# Mutating a nanobody against a lipocalin-like protein

The target is a lipocalin-like domain-containing protein from Betaproteobacteria.

Target sequence: MLLAGCSDSPGSLEGAWTANGPVPMTITFRPGETEAMGVIEHVDYKTAGDSVEVTYKDGLMKGTSMKYVLVDRNTATNPMLTLHRVH

Starting nanobody, numbered sequentially along the chain: QVQLVESGGGVVQPGRSLRLSCAASGFTLSLYISGWYRQAPGKQRELVASINPGGIPTNYADSVKGRFTISRDNSKNTMYLQMNSLKPEDTAVYYCAKQNRGSAIPDYYWGQGTQVTVSS

Predicted starting complex, target first:
């Protein structure tokens, strides 16, 4: 039974982004999944306004949810990091 | 300084057991979610088992449930994977990994891997 508001679609978060941090990396959000550092993990998305909540369904991060706020078309943030869209 | 070193892989017959070790250095393993992944030729790397800071297993792949057990010995800063009733489909390179500071993204440190081959 899926919760209301969960979906395969990342909405405005879809695509490749650079995550700044101690080790810069690219993360790509696709329907139903993310890819980073050559590892694909499955997720659900919940979009509300300018935010997208990503919930991991497998991998080490299983059960972890992170809410990204889309500051603009090319910038998304959460409490720990900023993502910049790869053009 | 962060290092994860896997050991215990080998070639075994179906039905046998192996125990993999992941020795951590440069950090305290029990402060992080960590676990085992595996990658067979031509396949994507997949989670096998994970364990939280409290020492509680948090996930097992469906294909290994009931056969594999993840554990950790904090005094040795070492994580283990007990693999019982091995099958040919368990053949893969096994990697240990840890989550980096509870990151919102899969920003993992990886070991170099140990080969497990199950064949008759």
């Amino acid at each position: 039974m899926l919760l209301a508001g969960c979906s395969d679609s990342p909405g405005s978060l879809e695509g490749a982004w650079t995550a700044n941090g101690p080790v810069p990396m690219t993360i790509t959000f696709r329907p139903g999944e993310t890819e980073a550092m050559g590892v694909i993990e499955h997720v659900d998305y919940k979009t509300a306004g300018d935010s997208v909540e990503v919930t991991y369904k497998d991998g080490l991060m299983k059960g972890t949810s992170m809410k990204y706020v889309l500051v603009d078309r090319n910038t998304a943030t959460n409490p720990m990091l900023t993502l910049h869209r790869v053009h | 300084q962060v290092q994860l070193v896997e050991s215990g892989g080998g070639v075994v017959q179906p039905g046998r057991s192996l125990r993999l070790s992941c020795a951590a250095s440069g950090f305290t393993l029990s402060l992080y979610i960590s676990g085992w992944y595996r990658q067979a030729p031509g396949k994507q790397r997949e989670l096998v088992a994970s364990i939280n800071p409290g020492g509680i297993p948090t996930n097992y792949a469906d294909s290994v449930k009931g056969r594999f057990t993840i554990s950790r010995d904090n005094s040795k800063n070492t994580m283990y994977l007990q693999m019982n009733s091995l099958k040919p489909e368990d053949t893969a390179v096994y990697y240990c990994a840890k989550q980096n500071r509870g990151s919102a993204i899969p920003d993992y440190y990886w070991g170099q891997g140990t080969q497990v081959t199950v064949s008759s």

Every structure and binding effect here is predicted by computer rather than measured.

## S103M

Consider S103M in CDR3: predicted affinity is neither raised nor lowered, so the starting nanobody remains the template, the best design so far. Binder Ser103 only grazes target Met61 and Met80. Methionine also brushes target Leu81, but apparently buries too little surface to matter.

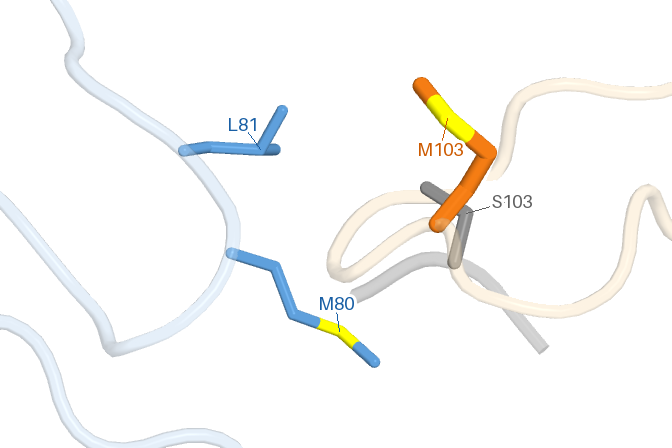
S103M, with the old side chain gray, the new one orange, and target Met80 and Leu81 blue. The close-ups each come from a single predicted structure, whose polar contacts are dashed; the text goes by what most predictions agree on, which may be fewer bonds.

## S34R

Computationally, the S34R mutant binds comparably to the template, which stays. Serine and arginine at this CDR1 position both skim target Leu60. Binder Tyr108 gains a hydrogen bond to that leucine's backbone, without evident benefit.

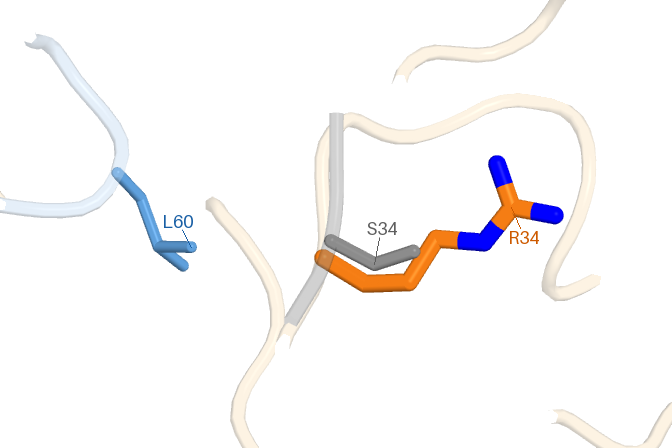
S34R beside target Leu60.

## N59W/P106M

The predicted verdict on N59W/P106M is greatly reduced binding. In the template, CDR2 Asn59 lightly touches target Gly59 and Lys62, while CDR3 Pro106 rests against target Ala36 and Met61. The mutant cannot be placed reliably. Losing proline's rigid ring may loosen the loop, but either mutation could be responsible.

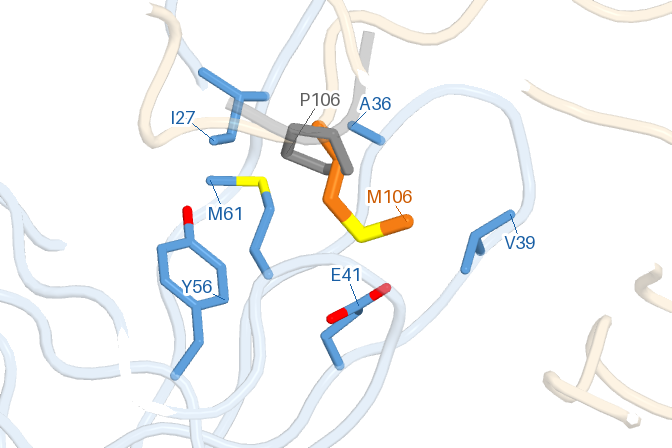
P106M among target Ala36, Glu41, Tyr56 and Met61.

## S34T/I105L

With S34T/I105L, the nanobody is likely a better binder, and it becomes the template. Binder position 34 still only grazes target Leu60, and CDR3 Leu105 meets the same target residues as isoleucine did: Met25, Ile27 and Leu81. In the framework, Tyr37 gains contact with target Val39, and Gln44 now touches and hydrogen-bonds to target Glu35. Leucine's different branching may suit the hydrophobic patch, though neither mutation can be credited alone.

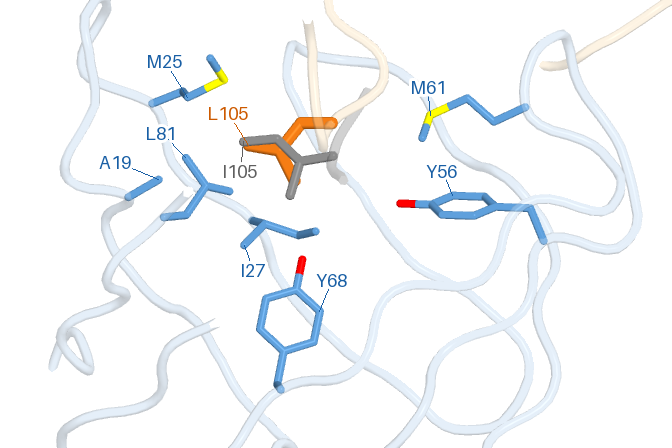
I105L among target Met25, Ile27 and Leu81.

## T34M/L105I

Mutant T34M/L105I is predicted to be affinity-lowering. Binder Met34 remains in marginal contact with target Leu60, while the restored Ile105 keeps target Met25 and Ile27 but loses Leu81. The framework contacts just gained also vanish. This fits a preference for leucine over isoleucine, although position 34 changes too.

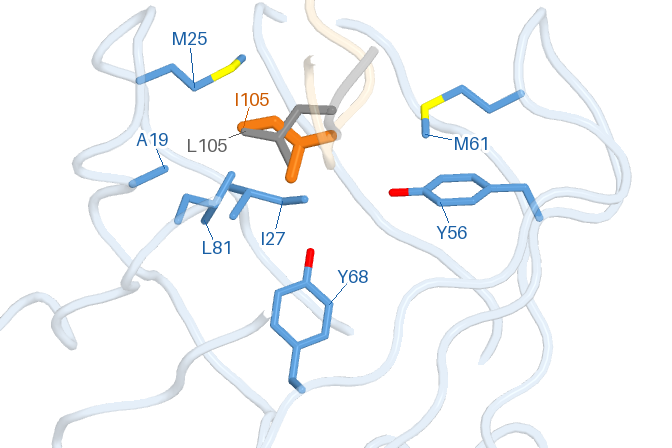
L105I among target Met25, Ile27 and Leu81.

## S103W

Consider S103W: predicted affinity falls relative to the template. Binder Ser103 skims target Met61, Met66 and Met80; tryptophan trades Met80 for Thr64 without settling its large ring against any of them. Binder Pro106 gains target Ile27, but binder Gln44 loses target Glu35 and Gly38, suggesting an unhelpful shift in how the nanobody sits.

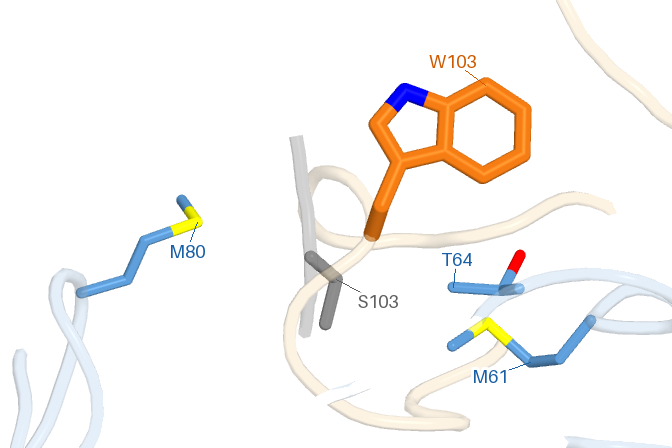
S103W near target Met61, Thr64 and Met80.

## A104Y/Y108W

Computationally, A104Y/Y108W binds far less favorably than the template. Before these CDR3 mutations, Ala104 nestles against target Met66, Met80 and Leu81, while Tyr108 hydrogen-bonds to target Glu41 and lies against target Leu60 and Met61. Afterward, no dependable binding geometry emerges. Enlarging either side chain could crowd the interface.

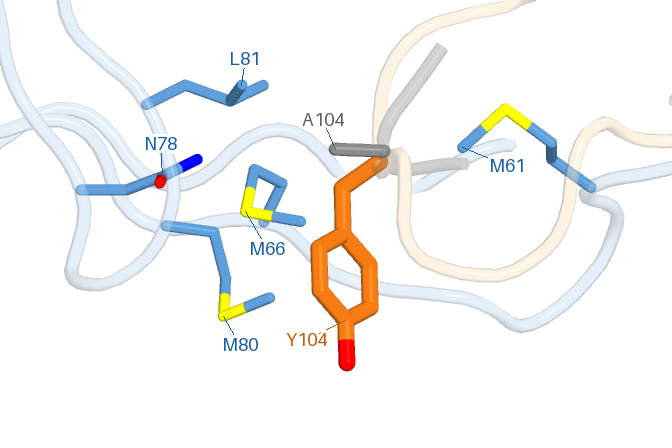
A104Y among target Met66, Met80 and Leu81.

## I33R

The predicted verdict on I33R is essentially unchanged binding, so the template keeps Ile33. Arginine preserves this CDR1 position's packing against target Leu60 and adds hydrogen bonds to the backbone of target Leu60 and Lys62. The cost of stripping water from a charged group may offset those bonds.

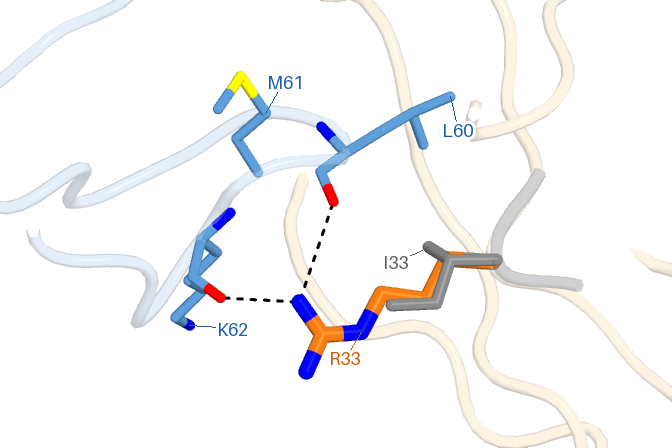
I33R beside target Leu60, Met61 and Lys62.

## N59S/P106I

N59S/P106I likely makes a much poorer binder than the template. Binder Asn59 rests against target Asp58, whereas serine merely brushes target Lys62. Binder Pro106 fits among target Ala36, Glu41, Tyr56 and Met61; isoleucine retains only Glu41, and nearby binder Ala104 and Tyr108 each lose a contact. Proline again seems to organize CDR3, but both of its replacements come with an Asn59 mutation.

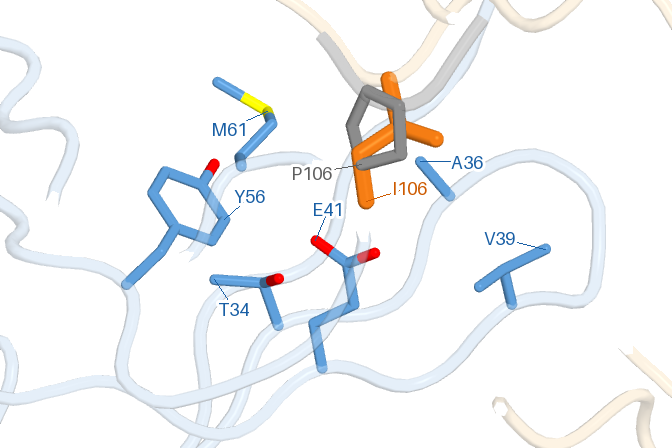
P106I among target Ala36, Glu41, Tyr56 and Met61.

## T58E

Mutant T58E is predicted to be affinity-enhancing and becomes the template. CDR2 Thr58 uses its backbone to hydrogen-bond to target Lys62. Glutamate instead forms a salt bridge with that positively charged lysine, and binder Asn59 gains a hydrogen bond to it. This polar pairing plausibly explains the gain.

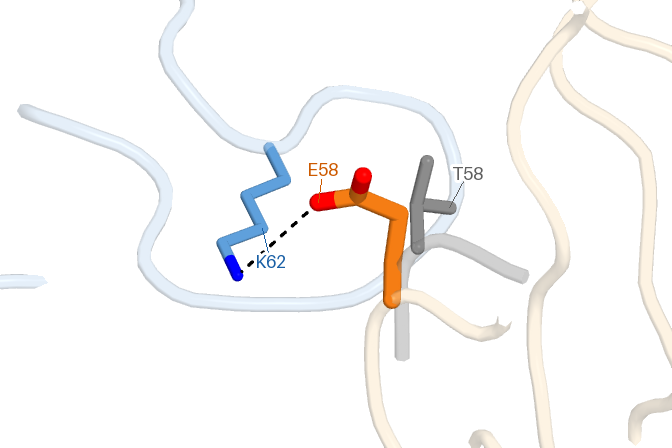
T58E beside target Lys62.

## Q99P

Consider Q99P in CDR3: modelled affinity drops below the template's. Binder Gln99 hydrogen-bonds to the backbone of target Leu60, whereas proline, which has no donor, just leans against that residue. Binder Ala104 loses target Met66 and binder Asp107 loses target Met37. Other contacts appear, so proline may be bending the loop into a less suitable shape.

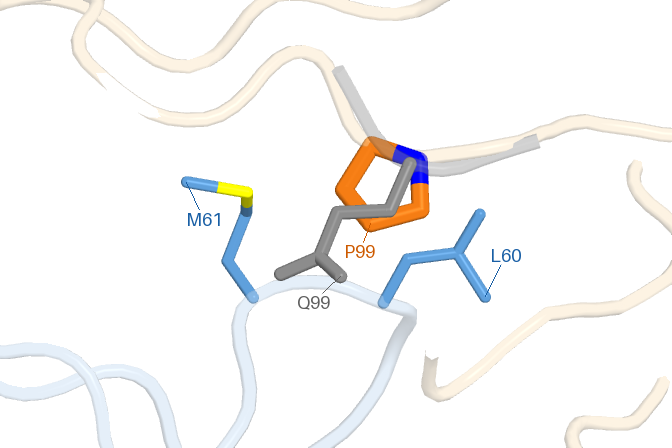
Q99P near target Leu60 and Met61.

## I33R on the S34T/T58E/I105L template

Computationally, I33R now binds more favorably than the template and is carried forward. Arginine again keeps isoleucine's contact with target Leu60 and hydrogen-bonds to its backbone. Binder Tyr108 gains a hydrogen bond to the backbone of target Met61, and binder Pro106 reaches target Glu41, although binder Glu58 loses its salt bridge. The same mutation was neutral before T58E, so its value appears to depend on its surroundings.

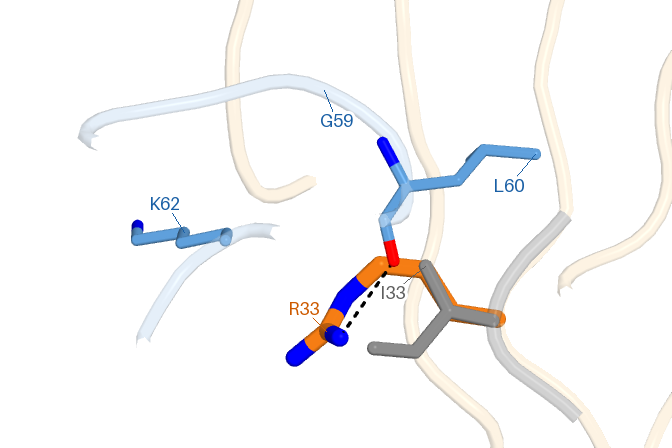
I33R near target Gly59, Leu60 and Lys62.

## G35Y

The predicted verdict on G35Y is sharply reduced binding. CDR1 Gly35 lies just within reach of target Leu60, and the tyrosine mutant yields no trustworthy complex. Glycine's lack of a side chain probably leaves room that an aromatic ring would block.

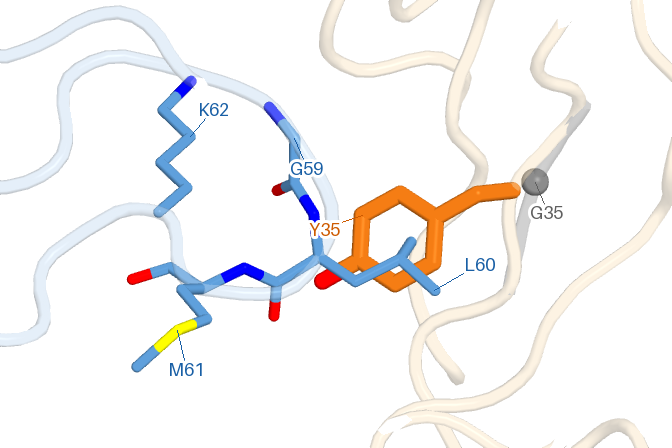
The G35Y mutant overlaid on the template's pose, with target Gly59, Leu60, Met61 and Lys62.

## L105M

With L105M, the binder is likely on par with the template, which keeps leucine. Of leucine's target partners Met25, Ile27 and Leu81, methionine retains only Ile27, and binder Arg33 loses its hydrogen bond to target Leu60. The contacts do not explain why this is tolerated.

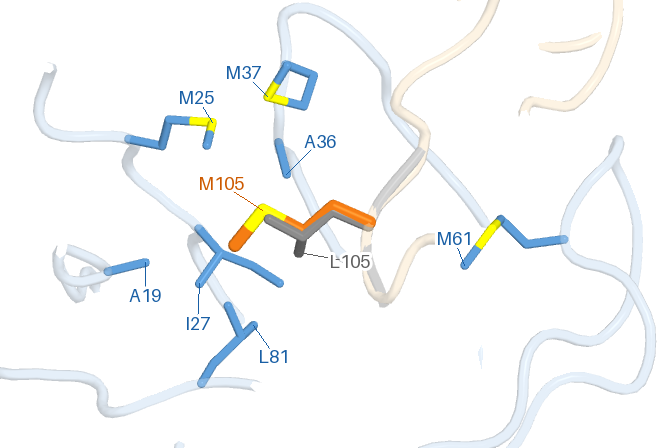
L105M among target Met25, Ile27 and Leu81.

## T34Y/A104L

Mutant T34Y/A104L is predicted to be strongly affinity-lowering. Binder Tyr34, like threonine, hardly touches target Leu60. Binder Leu104 keeps alanine's contacts with target Met66 and Met80 but loses Leu81, and binder Tyr108 loses its bond to target Met61. Extra bulk at 104 may displace CDR3, though Tyr34 could also contribute.

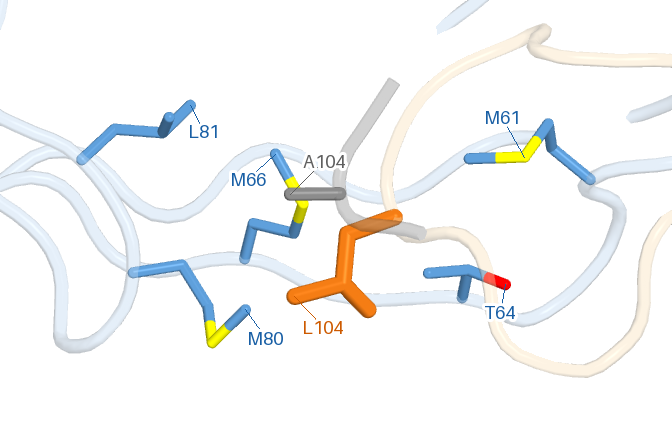
A104L among target Met66, Met80 and Leu81.

## Q99D

Consider Q99D: predicted affinity falls far below the template's. Binder Gln99 now only brushes target Leu60, yet the aspartate mutant has no reliable placement. A negative charge may be costly beside this hydrophobic residue, or glutamine may support CDR3's shape, which would also fit Q99P.

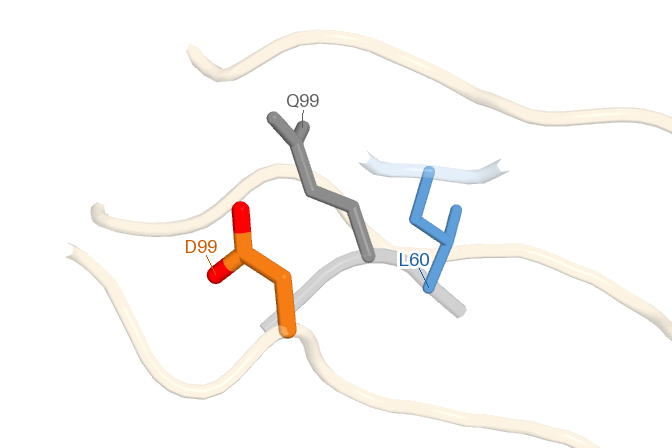
Q99D beside target Leu60.

## Y108W

Computationally, Y108W alone binds much less favorably than the template. Binder Tyr108 hydrogen-bonds to target Glu41 and the backbone of target Met61. Tryptophan lies against target Val39, Glu41 and Leu60 but makes neither bond, and binder Asn59 loses its bond to target Lys62. A larger ring apparently cannot replace tyrosine's hydroxyl, which could suffice to explain A104Y/Y108W.

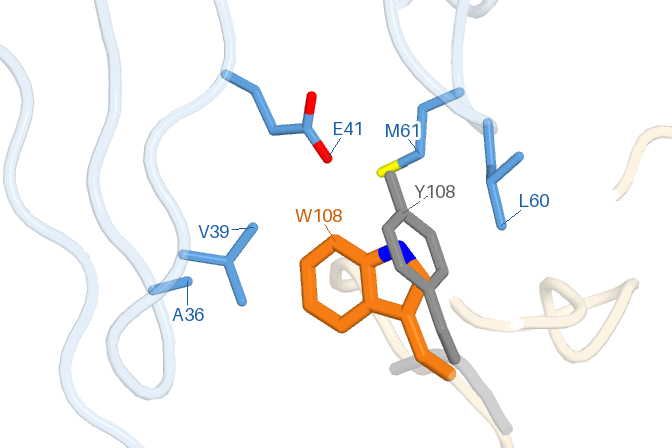
Y108W among target Val39, Glu41, Leu60 and Met61.

## S50I

The predicted verdict on S50I is greatly reduced binding. CDR2 Ser50 skims target Leu60, while isoleucine presses against target Gly59 and Leu60. Meanwhile, binder Asn59 and Tyr108 lose their hydrogen bonds to target Lys62 and Met61, respectively. The added bulk may push this target loop away from its polar partners.

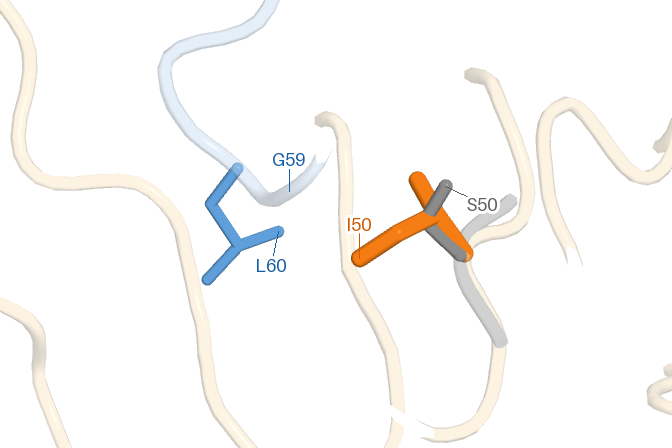
S50I beside target Gly59 and Leu60.

## The resulting design

The best design carries I33R/S34T/T58E/I105L. It is predicted to bind far better than the starting nanobody, with a confidently modelled interface.

Final sequence: QVQLVESGGGVVQPGRSLRLSCAASGFTLSLYRTGWYRQAPGKQRELVASINPGGIPENYADSVKGRFTISRDNSKNTMYLQMNSLKPEDTAVYYCAKQNRGSALPDYYWGQGTQVTVSS

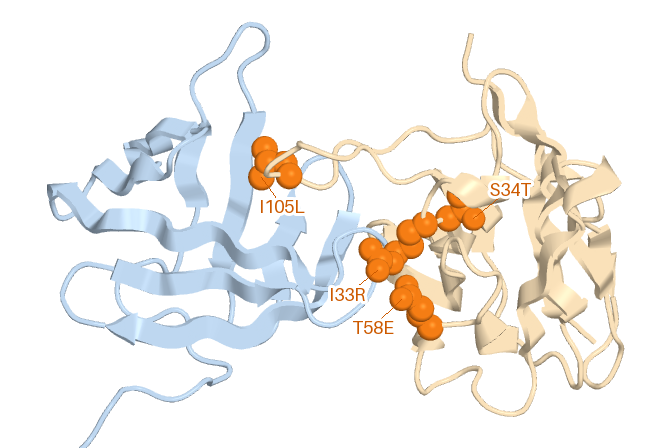
The final complex, with the target pale blue, the binder pale orange and the mutated side chains as orange spheres.

## What this target wants from a binder

The predictions favor a closely fitted, hydrophobic CDR3 against the target's methionine-rich surface. Small Ala104 meets target Met66, Met80 and Leu81; leucine or methionine at 105 covers target Ile27; and Pro106 fits against target Ala36 and Met61.

They also favor polar partners around the target loop bearing Leu60. Binder Tyr37 and Tyr108 each hydrogen-bond to both target Glu41 and that loop's backbone. Binder Arg33 bonds to the loop too and helps once Glu58 is present, while binder Asn59 engages target Lys62. Framework Gln44 and Arg45, never mutated here, extend the interface to target Glu35, Gly38 and Ile40.

In the binder, the predictions disfavor bulk at 35 and 50, tryptophan at 103 or 108, and proline or aspartate at 99. Enlarging Ala104 or replacing Pro106 also looks risky, though that evidence comes only from paired mutations.